Client: The target is a phage-associated antirepressor from bacteria, with this sequence: MINEIKVGKNNLLVREVAKLASRYGVIIGEKRLWNILREWGLIFKNSTEPKQCGVDRGYFIVIEGFAQNGQYRFPFYTTRVTPKGQEYIINRIRLMDSEEFIIED

My starting antibody Fv, numbered sequentially along each chain, is: VH: QVQLVQSGAEVKKPGSSVKVSCKASGYNFTKHDISWVRQAPGQGLEWMGRIDPKSGGTNYAQKFQGRVTITADKSTSTAYMELSSLRSEDTAVYYCARTVELLTGQLVLLYWGQGTTVTVSS VL: QSVLTQPPSASGTPGQRVTISCSGSSSNIGFKGANWYQQLPGTAPKLLIYDSLIPYRGVPDRFSGSKSGTSASLAISGLQSEDEADYYCAATDSKTGELVFGGGIKLTVL

Modelled complex:
Amino acid sequence: MINEIKVGKNNLLVREVAKLASRYGVIIGEKRLWNILREWGLIFKNSTEPKQCGVDRGYFIVIEGFAQNGQYRFPFYTTRVTPKGQEYIINRIRLMDSEEFIIED
Amino acid sequence: QVQLVQSGAEVKKPGSSVKVSCKASGYNFTKHDISWVRQAPGQGLEWMGRIDPKSGGTNYAQKFQGRVTITADKSTSTAYMELSSLRSEDTAVYYCARTVELLTGQLVLLYWGQGTTVTVSS
Amino acid sequence: QSVLTQPPSASGTPGQRVTISCSGSSSNIGFKGANWYQQLPGTAPKLLIYDSLIPYRGVPDRFSGSKSGTSASLAISGLQSEDEADYYCAATDSKTGELVFGGGIKLTVL
């Protein structure tokens, strides 16, 4: 019987995806993971905002939250990686001569 | 760069055995499985089995169970495939390939050796 | 008698779109889909598509994959003479852990 390795059922922060990847033999820091996602054209450069293609493919969602500063309530937006996106990212890294993306420290 | 270099062509008689080698370089040999696939002349691909070089654990295709033995030598970064009780229909090109197991459990053969021709004739 | 069924051949003319089919079962393609390999004459196979849909790095955009139920398809648009090759689908059987291949399909570019 094949031991199927499963990603979580929740939408995760990119930092959390980086931690999850270690369970599957991928050692990568959050900063490097953001840069890879930008190199792949899934996240805008110099941003945490997903490009529409990443949203349309079902890899990312954007969660609106609110903060309060005195009397003012402000929206803020957080990018989350869907279960489909987590699987896609980790599989793709594992297929990329993978050692170039592993951070040993 | 990842490379898999296989041993040279072999001519064998029916009833004998053949052992093909596959020397890996450019990566940590123990971190990835090696699969063996054969292709008879003018025919399709047949997966024969794979080995986890770290543990020595193997998985063989049912068709070859009992005739195939896949081994790995960590000290030389070399995998071996031995096929016994050869018949003329075992005439084929034999490939090794570095195997990636996706998170879904699917096997993907990413880097392939150049192939080893084994001819079985009387 | 490959576990996965492919037609033995297909053809097209340069610039056209060709679709190559692969039929399996619930325990293989229906379980987690298929991968696709291209084999040019005289060479080892190479990965084109993994996870049914995703082109491997360096694979031209004109190659695409799809899956429906227990079947998978490879489409090649803008057909070029260098696309003349054998194409194999592959899947992993959920019960045995075996990698199973289709019989291969010879694509001729006329």

Consultant: Every structure and binding outcome here is a prediction from a modelled interface, not a measurement.

Client: The first mutant is VH Lys31→Arg, in CDR-H1, where the lysine has no steady contact with the target. Is it a stronger binder than the starting design?

Consultant: No, it is predicted to be equivalent. The arginine rests against target Ile102, but that added contact apparently contributes little. The starting design remains the baseline.

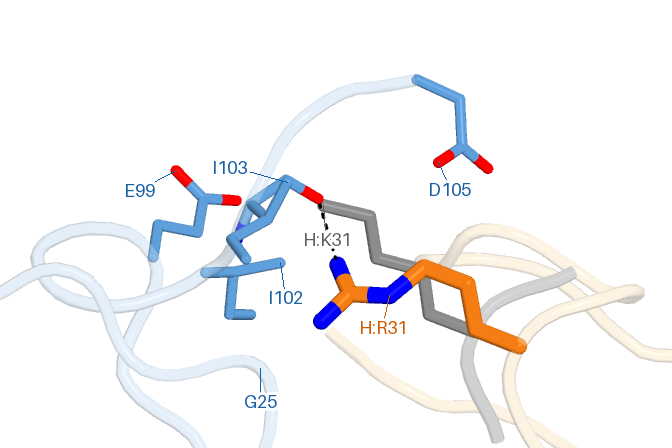
VH Lys31→Arg, with the old side chain in gray, the new one in orange, and target residues including Glu99, Ile102 and Asp105 in blue. Here and below, any dashes link polar atoms that lie close in one sampled model; a bond that most other predictions lack is treated as absent in the text.

Client: VL Lys32, in CDR-L1, forms a salt bridge with target Glu4. Is Lys32→Asn a neutral change as far as binding goes?

Consultant: No, it is predicted to be detrimental, so the lysine stays. The mutant has no reliable bound model to inspect, but asparagine is shorter and uncharged, so losing the attraction to Glu4 is a likely cause.

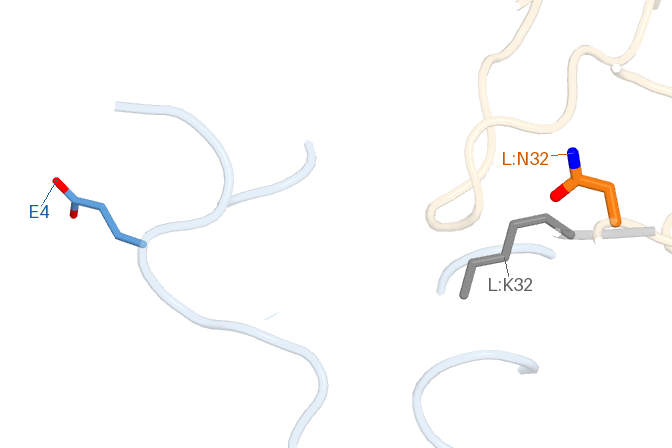
VL Lys32→Asn, shown with target Glu4.

Client: VH His32, in CDR-H1, makes no consistent contact. Is binding lower or higher after His32→Arg?

Consultant: Neither; modelled binding is essentially the same, and the baseline stands. The arginine forms a salt bridge with target Asp97 and touches Ile102, but also sits near the target's positive Arg94. Elsewhere, VH Val100 gains packing against Arg94, while VL Tyr56 loses its packing against target Leu95. The gains and costs may cancel.

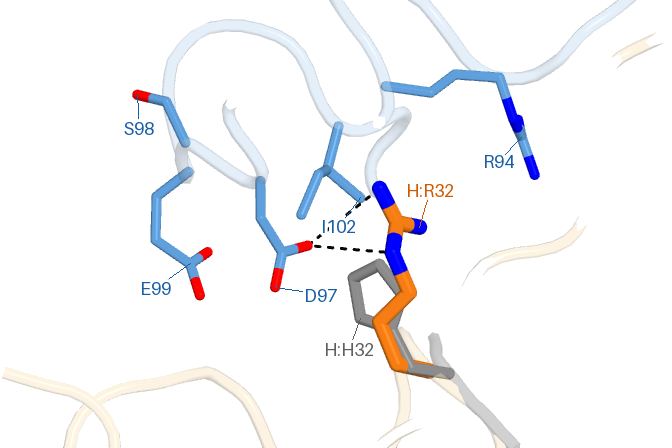
VH His32→Arg among target residues including Arg94, Asp97 and Ile102.

Client: Back to VH Lys31, which has no regular partner on the target. Is binding enhanced by Lys31→Gly?

Consultant: No, it is expected to be essentially unaltered, so the lysine remains. Glycine finds no partner either, and VH Tyr111 stops packing against target Asp97. Since arginine and glycine are both tolerated, this side chain seems to matter little in the present baseline.

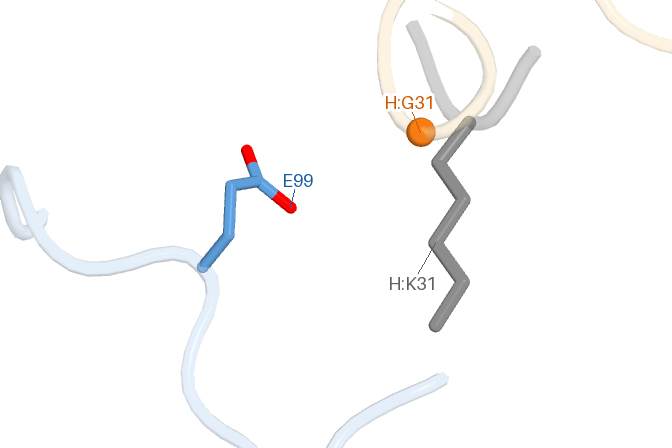
VH Lys31→Gly, shown with target Glu99.

Client: VL Tyr56, in CDR-L2, lies against target Leu95 and hydrogen-bonds to its backbone. Before I put Tyr56→Lys on the order sheet, does it hurt binding?

Consultant: Yes, predicted binding suffers badly, and the tyrosine stays. No dependable pose emerges for the mutant. A flexible, charged lysine is probably a poor substitute for a broad aromatic ring beside a hydrophobic leucine.

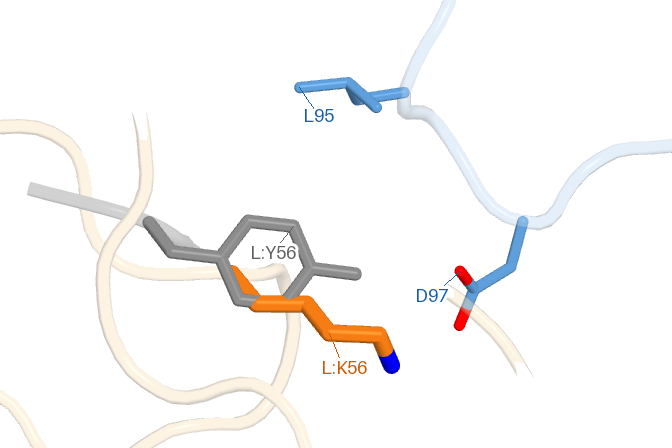
VL Tyr56→Lys, with target Leu95 and Asp97.

Client: VL Ser94, in CDR-L3, only grazes target Ile2. Is the Ser94→Gly mutant a stronger binder than the baseline?

Consultant: No, the two are equivalent in the predictions, so the serine is retained. Glycine gives up that faint contact, which suggests it is worth little.

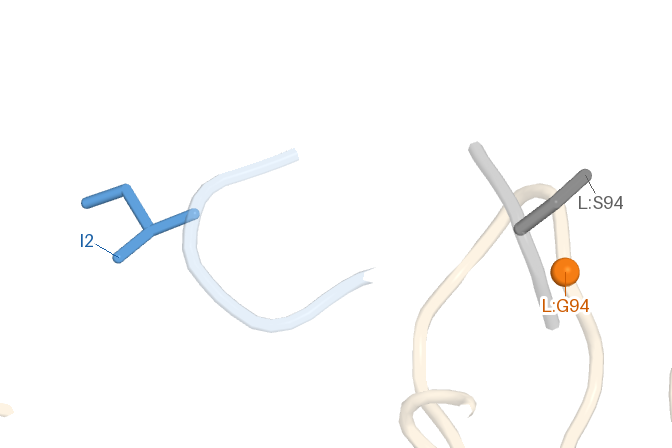
VL Ser94→Gly, shown with target Ile2.

Client: Its neighbour, VL Lys95, has no stable contact with the target. Is Lys95→Ser neutral for binding?

Consultant: Yes, it is computed to be neutral, and the baseline is unchanged. Serine does not engage the target either, so neither length nor positive charge appears necessary here.

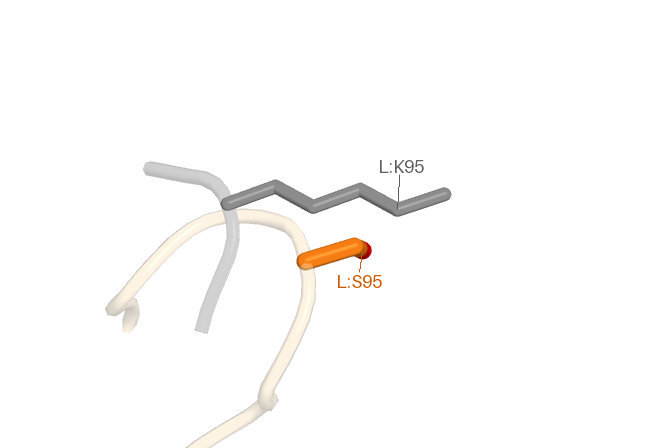
VL Lys95→Ser, with no target residue close enough to be drawn.

Client: Returning to VL Tyr56, with its packing and backbone hydrogen bond at target Leu95, is binding lower or higher after Tyr56→Val?

Consultant: Much lower, by prediction, so we keep the tyrosine. The mutant's placement is too uncertain to give contacts. Hydrophobicity alone seems insufficient: valine is nonpolar, but lacks the tyrosine's reach, flat ring and hydroxyl.

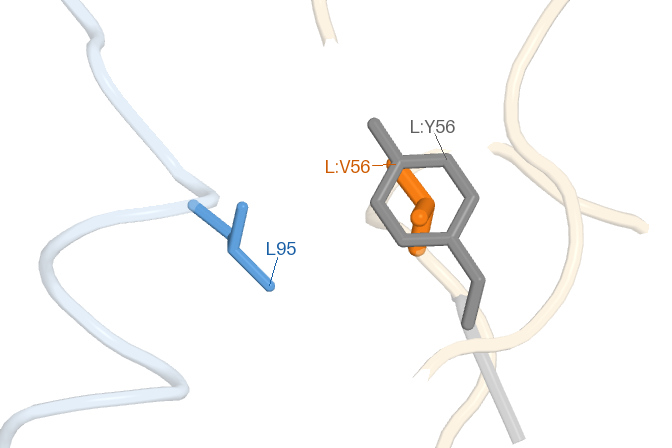
VL Tyr56→Val, shown with target Leu95.

Client: VH Val100, in CDR-H3, also sits against target Leu95. Does Val100→Asn enhance binding?

Consultant: Yes, predicted binding is enhanced, and this mutant becomes the baseline. Asparagine still packs against Leu95, so the contacts do not explain the gain. Its amide adds hydrogen-bonding capacity at a similar size and might help shape the loop, but that is conjecture.

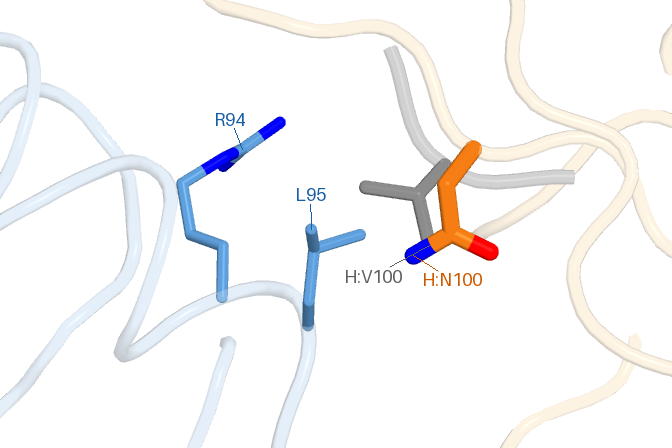
VH Val100→Asn, with target Arg94 and Leu95.

Client: In this baseline, VL Tyr56 only brushes target Leu95. If I order Tyr56→Ser, does it hurt binding?

Consultant: Yes, binding is expected to suffer severely, so the tyrosine stays again. There is no trustworthy pose, and such a light contact does not account for so large a loss. With lysine, valine and now the small, hydroxyl-bearing serine all failing, I infer that the aromatic ring matters, perhaps partly by supporting the binder's own surface.

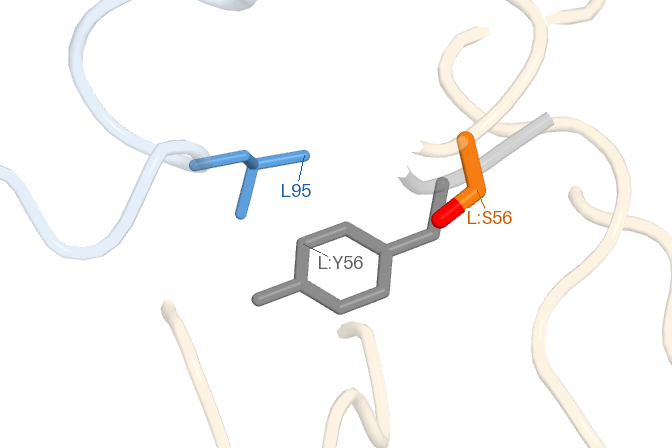
VL Tyr56→Ser, shown with target Leu95.

Client: VH Glu101, in CDR-H3, hydrogen-bonds through its backbone to target Arg94. Is Glu101→Met a stronger binder than the baseline?

Consultant: No, it is predicted to be weaker, and the glutamate is kept. Methionine makes only glancing contact with Arg94, without the hydrogen bond. Even a backbone bond can depend on the side chain: glutamate may position the loop, or its negative charge may suit the nearby arginine.

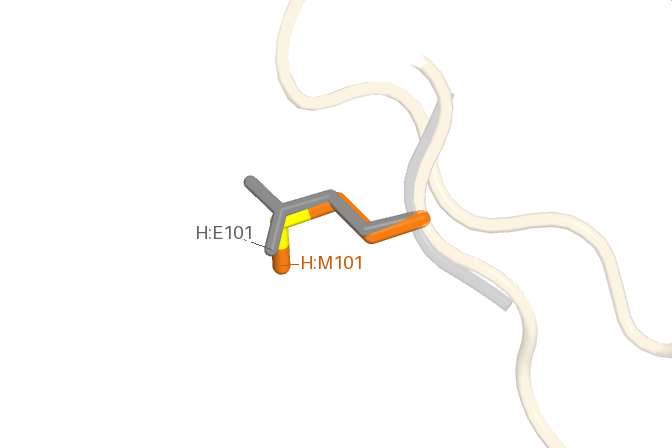
VH Glu101→Met, with no target residue drawn.

Client: VL Ile54, in CDR-L2, leans on target Tyr88. Is Ile54→Val a neutral replacement?

Consultant: Yes, it is neutral for modelled binding, and the baseline keeps isoleucine. Valine is one carbon smaller but still reaches Tyr88, so either branched hydrophobic side chain seems adequate against that ring.

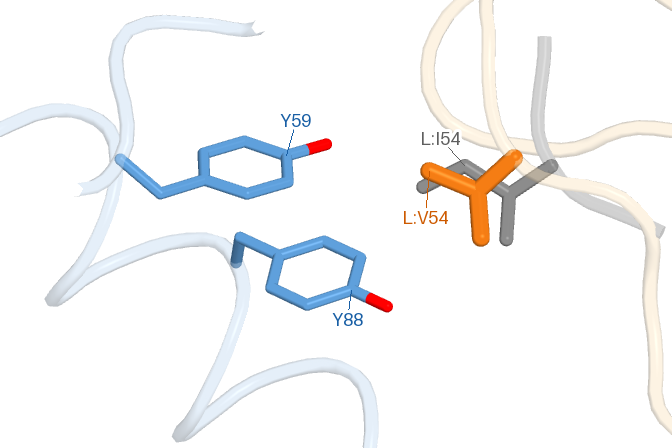
VL Ile54→Val, with target Tyr59 and Tyr88.

Client: VL Phe31, in CDR-L1, has no lasting contact with the target. Is binding lower or higher after Phe31→Ala?

Consultant: Neither; the prediction is essentially the same, so the replacement is not carried forward. Alanine makes no steady contact either. VH Asn100 gains a hydrogen bond to the backbone of target Arg94, without evident net benefit. This particular aromatic ring looks dispensable.

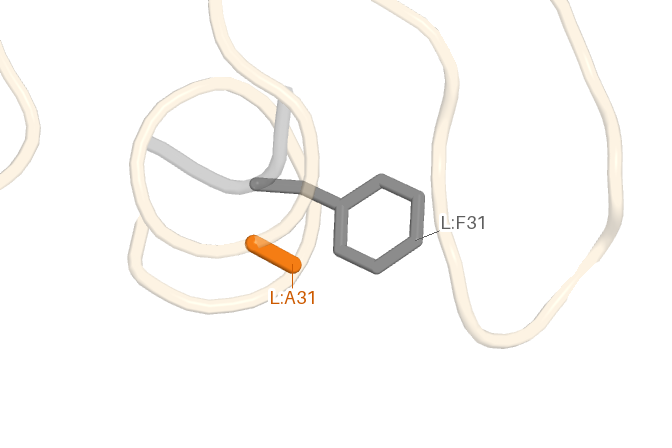
VL Phe31→Ala, with no target residue near enough to show.

Client: Consider VH Glu101 again, with its backbone bond to target Arg94. Is binding enhanced by Glu101→Trp?

Consultant: No, predicted binding is greatly diminished, and glutamate stays. The mutant cannot be placed on the target with confidence. Like methionine, tryptophan removes the negative charge, and its rigid bulk may also disturb the loop, which would fit the larger loss.

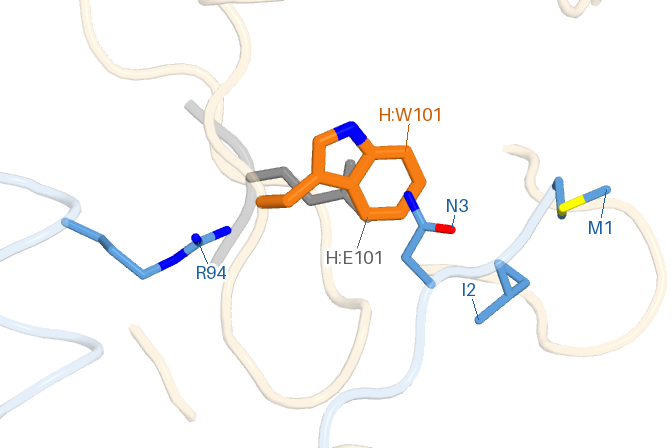
VH Glu101→Trp, with target Met1, Ile2, Asn3 and Arg94.

Client: VH Leu103, in CDR-H3, nestles among target Tyr24, Glu87, Ile90, Asn91 and Arg94, and its backbone hydrogen-bonds to Asn91. Before I order Leu103→Asn, does it hurt binding?

Consultant: Yes, computed binding suffers greatly, so leucine remains. No convincing bound arrangement emerges. Asparagine is roughly similar in shape, but polar. Burying its amide against the target's Tyr24 and Ile90 would probably cost favorable interactions with water while sacrificing hydrophobic packing.

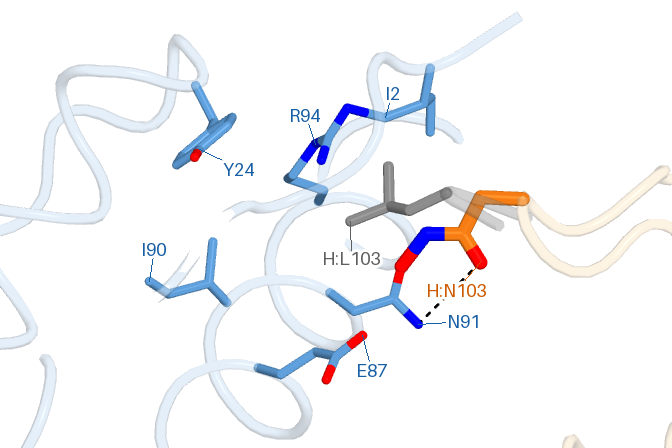
VH Leu103→Asn among target residues including Tyr24, Glu87, Ile90, Asn91 and Arg94.

Client: VL Leu53, in CDR-L2, makes no consistent target contact. Is the Leu53→Asp mutant a stronger binder than the baseline?

Consultant: Yes, it is predicted to be stronger, and it joins VH Asn100 in the baseline. Aspartate has no steady contact either. Elsewhere, VH Lys31 gains a salt bridge to target Asp105, and VH Leu102 loses its packing against target Leu95. These shifts do not clearly explain the gain; an indirect effect on loop shape or charge balance is possible.

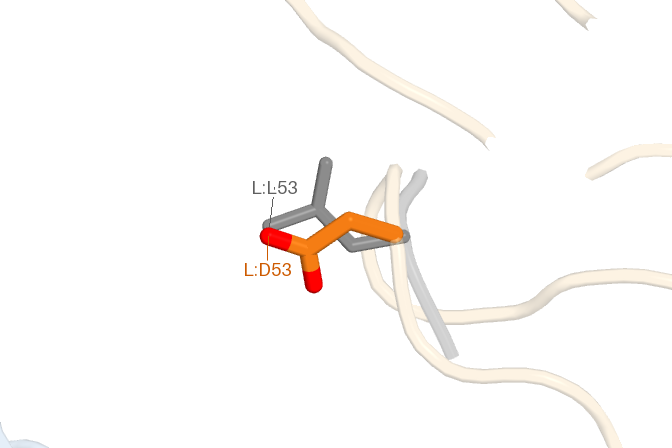
VL Leu53→Asp, with no target residue close enough to appear.

Client: VH Thr104, in CDR-H3, presses against target Glu87. Is Thr104→Ser neutral as far as binding goes?

Consultant: No, it is predicted to be beneficial, and it is carried forward. Serine only skims Glu87. VH Leu102 regains its packing against target Leu95, VL Asp51 gains a hydrogen bond to target Asn91, and the bridge from VH Lys31 to target Asp105 disappears. Dropping a methyl group while keeping the hydroxyl may let neighbouring residues settle better against the target's helix.

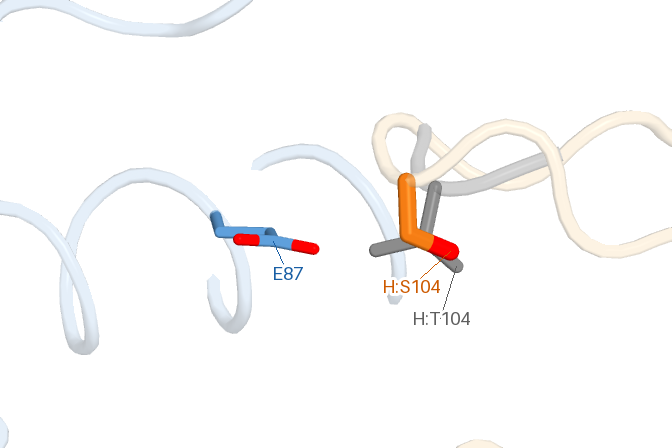
VH Thr104→Ser, shown with target Glu87.

Client: Which design is best overall?

Consultant: The one combining VH Val100→Asn, VL Leu53→Asp and VH Thr104→Ser. It is predicted to bind far better than the starting design, with moderate confidence in its modelled interface. Its sequence is: VH: QVQLVQSGAEVKKPGSSVKVSCKASGYNFTKHDISWVRQAPGQGLEWMGRIDPKSGGTNYAQKFQGRVTITADKSTSTAYMELSSLRSEDTAVYYCARTNELLSGQLVLLYWGQGTTVTVSS VL: QSVLTQPPSASGTPGQRVTISCSGSSSNIGFKGANWYQQLPGTAPKLLIYDSDIPYRGVPDRFSGSKSGTSASLAISGLQSEDEADYYCAATDSKTGELVFGGGIKLTVL

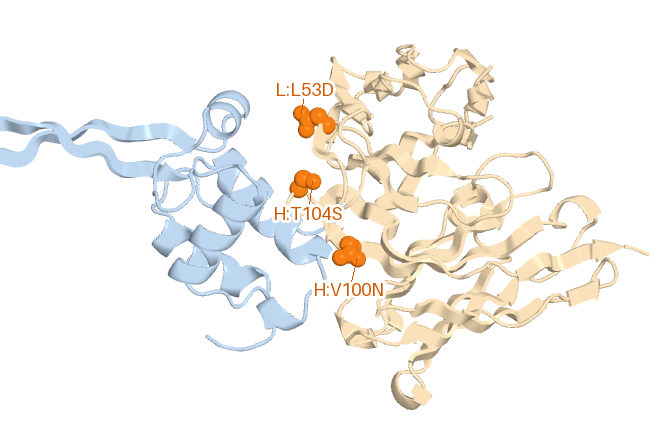
The whole final complex, with the target in pale blue, the binder in pale orange, and side chains that differ from the start as orange spheres.

Client: What does this target want from a binder?

Consultant: The predictions favor hydrophobic packing along the target's helix from Glu87 to Met96, mainly through CDR-H3. Nonpolar VH Leu103 looks like the anchor, and VH Leu102 covers target Asn91 and Leu95. VH Asn100, VH Leu110 and VL Tyr50 also meet Leu95, while isoleucine or valine at VL 54 suits target Tyr88.

Polar contacts complete the final model. VH Arg98 forms a salt bridge with target Asp97, and VH Tyr111 hydrogen-bonds to the same residue. VL Arg57 bonds to the backbone of target Met96, and VL Asp51 bonds to target Asn91, despite lying near the like-charged Glu87. No mutant tests those binder residues directly.

The predictions also favor asparagine over valine at VH 100, serine over threonine at VH 104, and aspartate over leucine at VL 53. They support keeping glutamate at VH 101, lysine at VL 32 and tyrosine at VL 56, although the last two are not among the final model's steady contacts. They argue against polar asparagine at VH 103, large uncharged residues at VH 101, removing the charge at VL 32, and giving up the aromatic ring at VL 56.